Mutations in a minibinder against a Saprolegniaceae alpha-tubulin N-acetyltransferase

The target is alpha-tubulin N-acetyltransferase from Saprolegniaceae.

Target sequence: MDLEWRGISCPASMRCCTLDELLATLPSDRERLEAQIDRLGEQSAEAQGLRQPITSMVLVQSPKSLDEGHIVHVLVDDRQNGEIVGYLKTGTKHLYYMTAAGAYKEMDPVCVLDFYVVQQRHGHGAMLFRSMLERLQLRAKDLAYDRPSPKLGPFLAKYFGLRSFVPQSNRFVLFDAYFETTQ

Starting binder, 69 residues: NDDDDEDDEAIKRAFAKQMKANYRFLFGDGGDDFDGDDDDDDEDAEAKKEFLKNMKKWYKPFKAFMKKQ

This is the structural model for those sequences.
């Protein structure tokens, strides 16, 4: 990674983990935390103009989520009983990618599938994104982005230099750098 | 008009919609959920020009892909 994460800070009271880890470490809070994820999934769907949430406790437990290896990365504010203040969901998708030469390529990239933070302008998205990359041992260029929000594009350009991609007929973005063997 | 002409118009509309979505993704209101640095720079303006200039080169492969579905 050639770009520095400048100006990003996290209060000592915040931490990143997975939803599974959070539920396992706070079993007496399970019902409350599950309700928080469901509410955030609804807020994410509303923000994206979706008819239905694509992240919820029912969905994360579904056979499809298990088959695609879905992971819900969460940002927790521990100051008052632990509150989930954002999440980022990843998983593997089978894609038909259209190359610049017009050929088709089948691939199974790890994807960013859903990404939502409650409070804007607090660096919470960057904290989640960094934590996800570290956990997965991936670079930002090594991911596909499903219907990425207009908030994510400039962030990827600024901190990772990712701008160039071949437009697809689906809603996924893979940057040209994905196909580079070095960097 | 024949069926090919109607398909071509639908494909053009789908392409325009996809290009608009890609433009908004690249050049939207970044920083709201991330670092609060909102300053415009000359690299963004140049990237916008390049994107718009290259828009037409993707239509032919896009059309070919859509007709195979």

All structures here are predicted, and the binding outcomes are computed from them rather than measured.

Introduced into the starting binder, Phe25Asn/Asp32Lys/Asp37Glu/Phe62Leu is a predicted setback for binding. No reliable complex emerges. Asn25 probably cannot replace the first-helix phenylalanine against target Pro148, Leu152 and Phe165, and loop residue Lys32 may repel target Lys151.

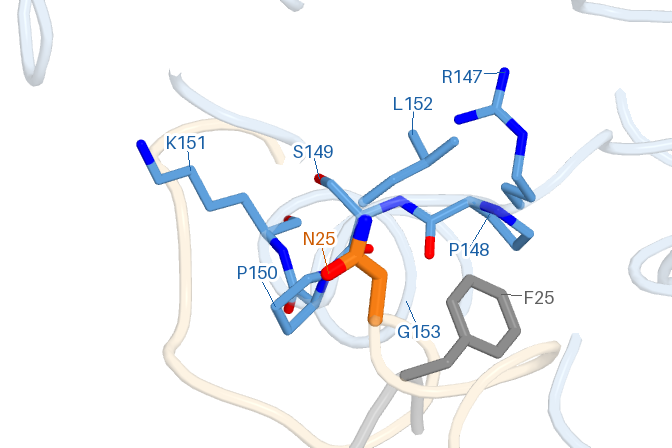
Phe25Asn on the earlier pose near target Pro148 and Leu152, with the old side chain gray, the new one orange and target residues blue. Throughout, dashed lines are the polar contacts of just the one model drawn; the text follows the consensus of the predictions, so the two can differ.

According to the structural model, Phe25Met/Asp32Gln/Pro61Ala greatly increases binding, and all three mutations are carried forward. The binder shifts, settling flexible Met25 against target Arg147, Pro148 and Arg171. Gln32 leaves target Lys151 for the strand at Phe115 to Val117. In the second helix, Ala61 replaces a helix-disrupting proline and meets target Ala100. Their separate contributions are unknown.

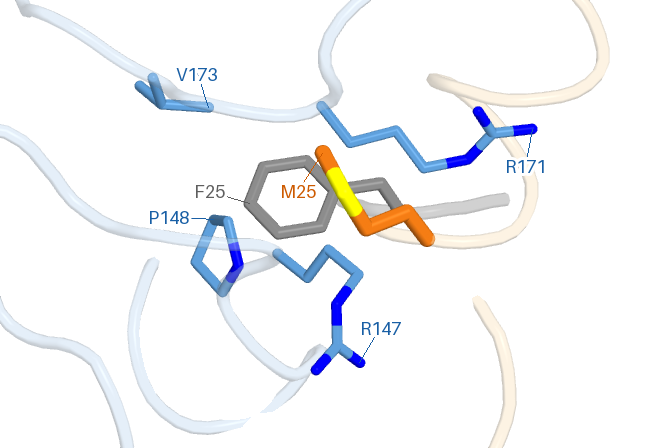
Phe25Met near target Arg147, Pro148 and Arg171, with the old binder laid onto the new pose.

Asp33Gly/Asp35Asn/Asp38Phe/Phe62Ile is predicted to be strongly unfavorable for binding. The binder's placement becomes uncertain. Removing so much negative charge from its loop may be responsible, since Asp35 and Asp38 had formed salt bridges with target Lys158 and Arg121, respectively.

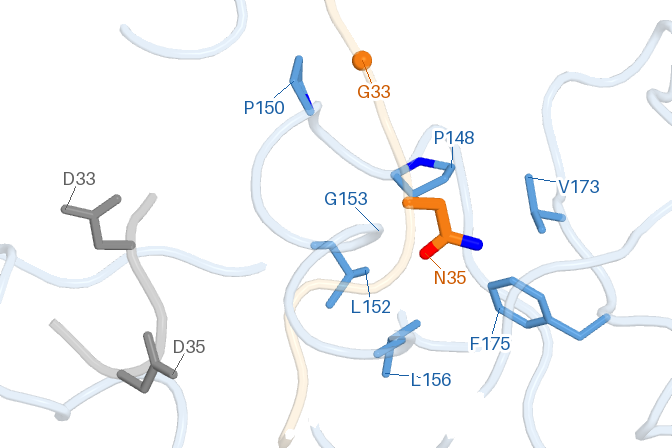
Asp35Asn and Asp33Gly on the earlier pose, with target Pro150, Leu152 and Leu156.

With Phe34Val/Asp37Tyr/Phe65His, predicted binding deteriorates versus the best design so far. Val34 keeps most of the loop phenylalanine's nonpolar neighbors but loses its contact with target Lys151 and its backbone hydrogen bond to Gly125. Uncharged Tyr37 gives up the salt bridge to target Lys158. A new hydrogen bond from His65 to target Gly102 apparently does not compensate.

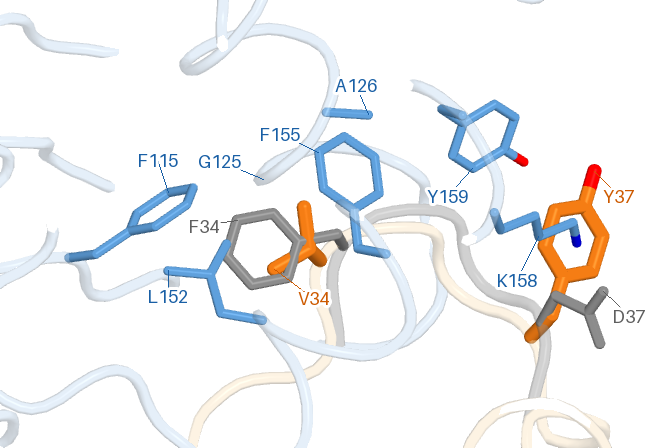
Phe34Val and Asp37Tyr with target Phe115, Gly125, Phe155 and Lys158.

Relative to the best design so far, Met25Trp/Asp29Tyr/Ala61Leu seems in the model to strongly disfavor complex formation. No dependable pose is found. Every side chain grows, so crowding is plausible, for Trp25 near target Pro148 or Leu61 near target Ala100.

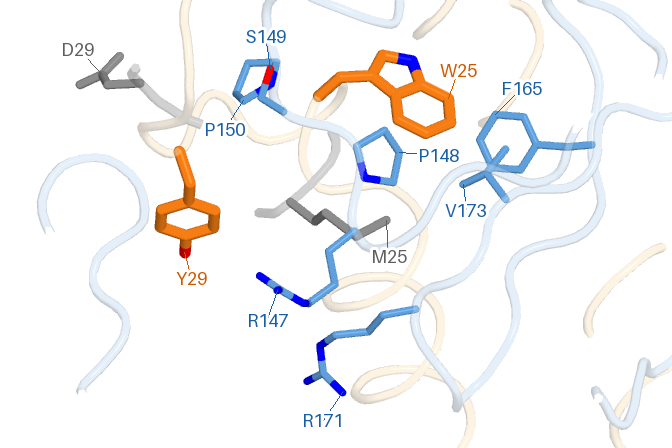
Met25Trp and Asp29Tyr on the earlier pose near target Arg147, Pro148 and Pro150.

The computed outcome of Phe27His/Asp33Glu/Phe34Trp is strongly negative for binding. The model cannot place this variant with confidence. Tryptophan may be too large for the site that binder Phe34 occupies among target Phe115, Leu152 and Phe155.

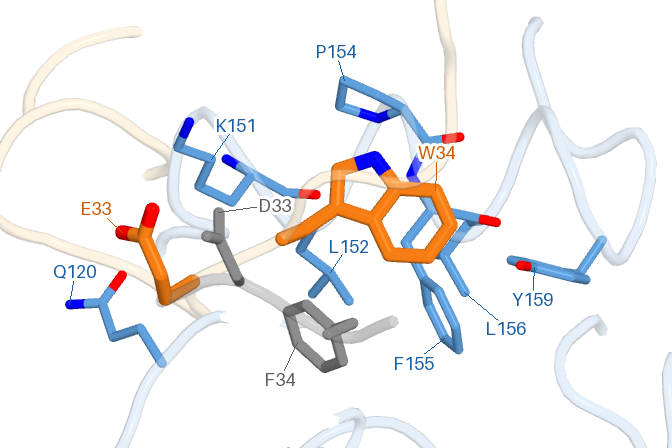
Phe34Trp and Asp33Glu on the earlier pose near target Lys151, Leu152 and Phe155.

Introduced into the best design so far, Met19Trp/Met25His/Gly30Trp is a large predicted setback. The resulting pose is unreliable. Both methionines had lain against target prolines, Met19 on Pro167 and Met25 on Pro148, where rigid rings may fit less well. Trp30 could also restrict the binder's loop.

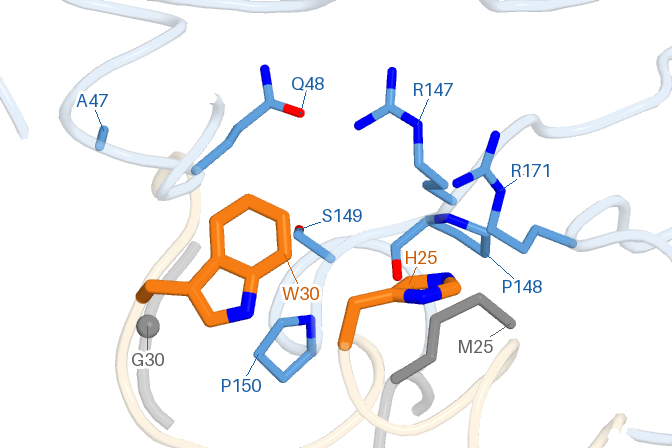
Met25His and Gly30Trp with target Arg147, Pro148 and Pro150.

According to the model, Met25Gln/Asp38Leu/Phe62Trp sharply decreases binding. No convincing complex forms. Gln25 resembles methionine in size but is polar, Leu38 cannot pair with target Arg121, and Trp62 adds bulk beside target Met98. Any of these could contribute.

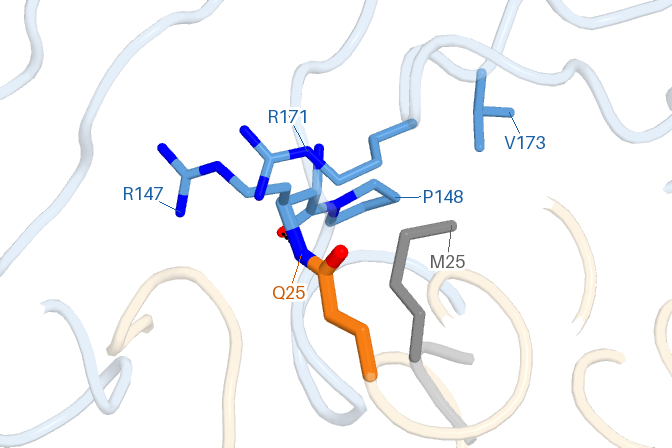
Met25Gln with target Arg147, Pro148, Arg171 and Val173.

Arg24Glu/Phe34Tyr/Asp44Leu/Ala47Leu is predicted to be favorable for binding and is carried forward. Tyr34 stays among target Phe115, Leu152 and Phe155, now hydrogen bonding with Gln120 and Lys151. On the second helix, Leu44 covers target Pro150 and Pro154, while Leu47 reaches Gly153, Pro154, Ala157 and Arg163. The residues they replace made little or no contact, so burying this largely nonpolar patch probably helps. Position 24 has no persistent partner before or after.

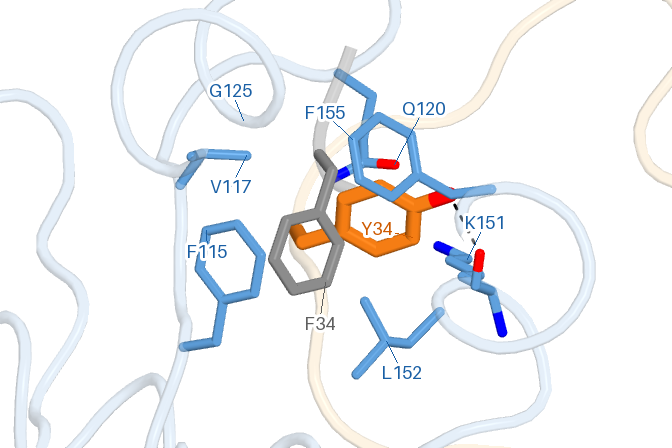
Phe34Tyr near target Phe115, Leu152 and Phe155, with the old binder laid onto the new pose.

With Asp33Ser/Asp35Gly/Asp38Glu/Ala64Lys, predicted binding holds roughly steady, and the mutations are not kept. Ser33 loses a salt bridge to target Lys151, and Gly35 loses hydrogen bonds to the target backbone from Arg121 to His124. However, binder Asp39 takes over Lys151, and Glu38 and Asp40 pair with target Lys158. Neighboring acids thus appear able to substitute for one another.

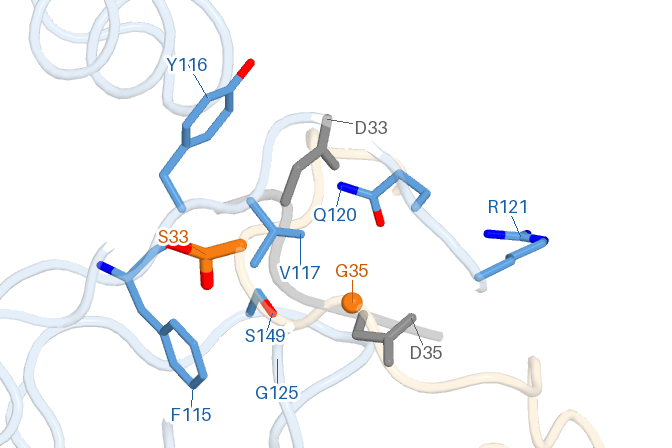
Asp35Gly and Asp33Ser with target Val117, Gln120, Arg121 and Gly125.

Relative to the best design so far, Ala21Gln/Glu43Leu/Trp58Tyr seems in the model to favor complex formation, and it is carried forward. Leu43 gives up a salt bridge to target Arg163 but lies against Pro154, Ala157 and Lys158, plausibly extending the nonpolar cover. Tyr58 remains on target Pro167, though without tryptophan's hydrogen bond to Phe165. Gln21 only grazes target Arg171.

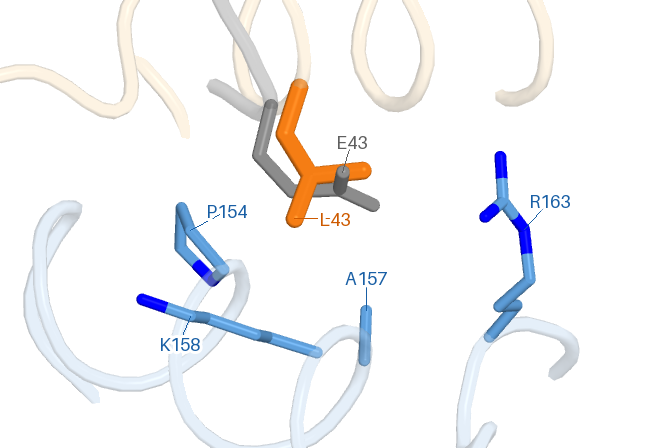
Glu43Leu with target Pro154, Ala157, Lys158 and Arg163.

The computed outcome of Leu43Asp/Leu47Met/Tyr58Gln is strongly negative for binding. Asp43 and Met47 both lose contact with target Pro154, and Gln58 replaces the ring resting on target Pro167 with a hydrogen bond to its backbone. Asp43 gains a salt bridge to target Arg163, but binder Glu46 loses its own. Nonpolar contact with the prolines appears to be worth more than these polar bonds.

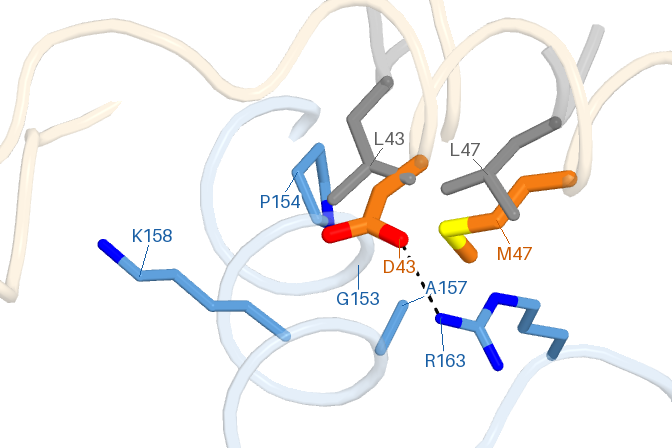
Leu47Met and Leu43Asp with target Pro154, Ala157 and Arg163.

Introduced into the best design so far, Asp37Tyr/Leu43Phe/Phe62Gln is a major predicted setback. Tyr37 again forfeits the salt bridge to target Lys158. Phe43 keeps leucine's partners and Gln62 meets target Met98, but binder Met19 and Phe51 leave target Pro167. The larger ring at 43 may disturb the seating of the helices.

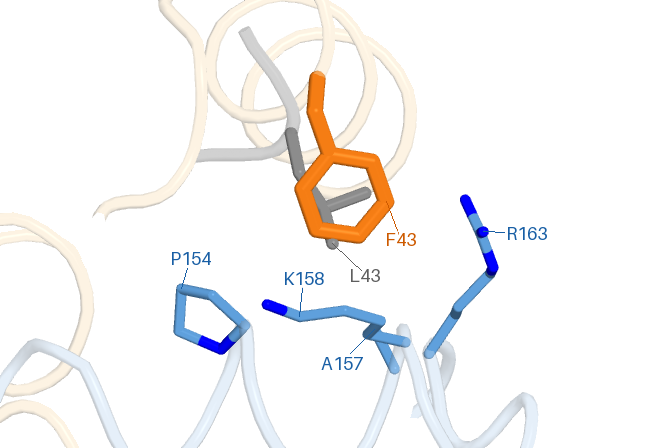
Leu43Phe with target Pro154, Ala157, Lys158 and Arg163.

According to the model, Gly30Leu/Asp40Arg/Glu46Asp greatly decreases binding. Arg40 brings positive charge close to target Arg121, the shorter Asp46 no longer bridges to target Arg163, and Leu30 finds no lasting partner. Binder Asp35 also loses its salt bridge to target Lys158. Poorer charge matching is a likely cause.

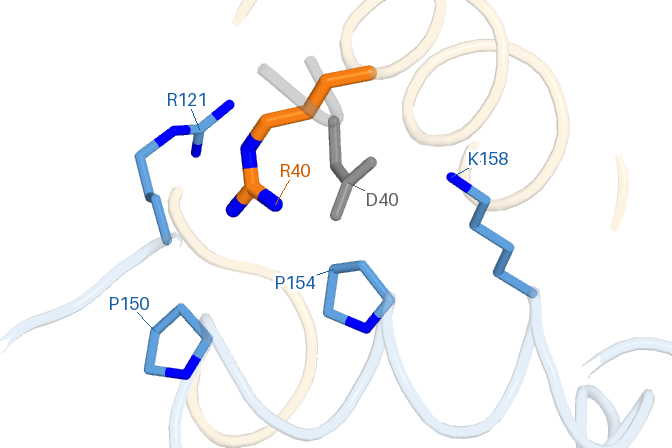
Asp40Arg with target Arg121, Pro154 and Lys158.

Tyr34Leu/Tyr58Phe/Ala61Val is predicted to be about neutral for binding and is not kept. Leu34 loses hydrogen bonds to target Phe115 and Gly125 but occupies the same nonpolar site, suggesting that a ring is not essential there. Phe58 stays on target Pro167, and Val61 adds contact with target Met98.

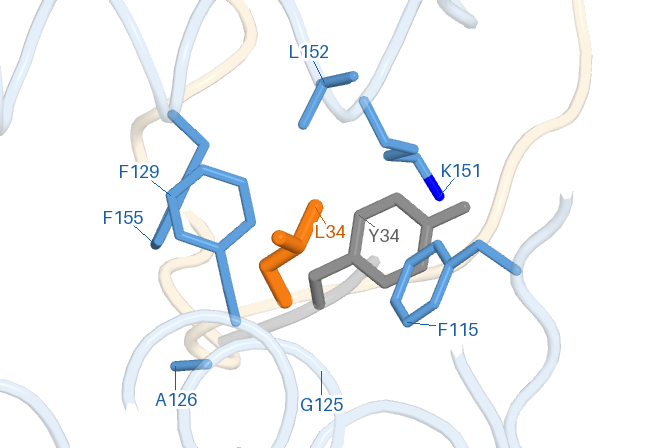
Tyr34Leu with target Phe115, Gly125, Leu152 and Phe155.

With Phe27Leu/Asp33Leu/Leu43Arg/Phe51Trp, predicted binding deteriorates sharply. Leu33 abandons salt bridges to target Arg121 and Lys151 and moves to target Ala47 and Tyr116, while binder Gln32 loses its hold on the target strand. Arg43 sits near the like charge of target Lys158, and Trp51 loses target Phe165. Both loop rearrangement and repulsion may contribute.

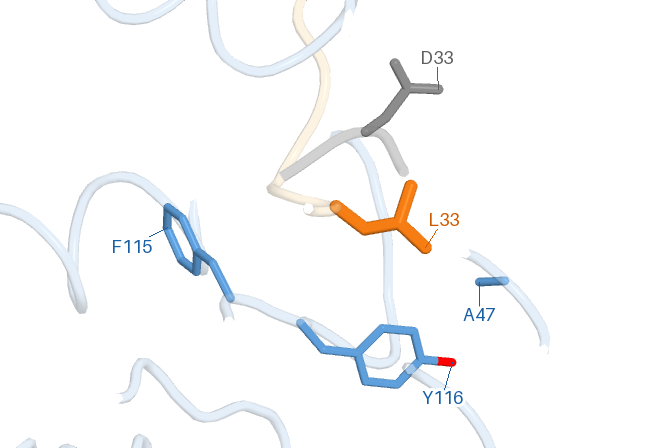
Asp33Leu near target Ala47, Phe115 and Tyr116, with the old binder laid onto the new pose.

Relative to the best design so far, Tyr34His/Glu46Trp/Ala61Val seems in the model to disfavor complex formation. The more polar His34 loses contact with target Leu152 and backbone hydrogen bonds to Gly125 and Ala126. Trp46 touches target Arg163 but cannot form a salt bridge. Val61 also appeared in a neutral step, so the other mutations are likelier causes.

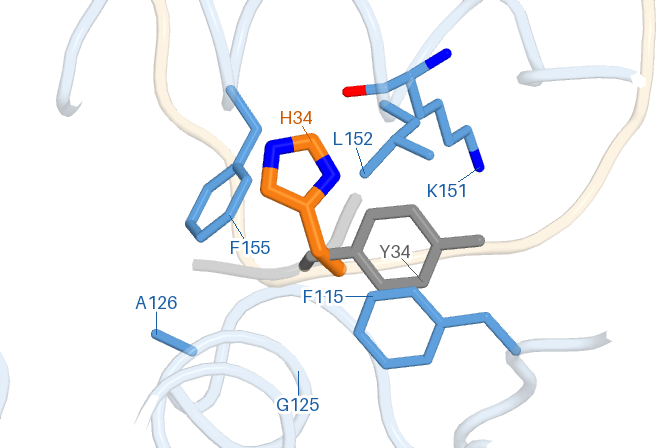
Tyr34His with target Phe115, Gly125, Ala126 and Leu152.

The best design overall is the one reached with Ala21Gln/Glu43Leu/Trp58Tyr. It has a confidently modelled interface and is predicted to bind far better than the starting binder.

Final binder: NDDDDEDDEAIKRAFAKQMKQNYEMLFGDGGQDYDGDDDDDDLLAELKKEFLKNMKKYYKAFKAFMKKQ

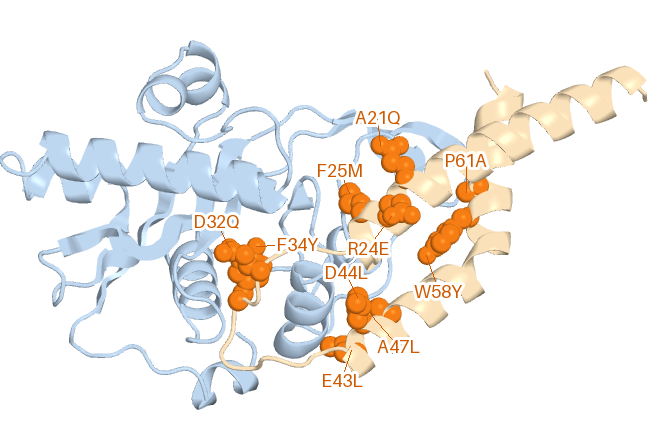
The final complex, with the target pale blue, the binder pale orange and side chains that differ from the start as orange spheres.

Because every step combines mutations, preferences at single positions are inferences. The predictions favor tyrosine at binder position 34, with phenylalanine or leucine tolerated, in the nonpolar site formed by target Phe115, Leu152 and Phe155. They favor methionine at 25 against target Pro148, glutamine at 32 along the strand at Val117, and leucines at 43, 44 and 47 over Pro154. An aromatic ring at 58 suits target Pro167, and alanine or valine at 61 suits Ala100. Around these contacts, the target's Arg121, Lys151, Lys158 and Arg163 call for acids, supplied by binder Asp33, Asp35, Asp37, Glu46 and Glu50, with some freedom in where the loop acids sit.

The predictions argue against polar residues or tryptophan at binder position 25, against valine, histidine or tryptophan at 34, and against charge or extra bulk at 43. They also disfavor removing acids without a nearby substitute and placing positive side chains beside the target's arginines and lysines.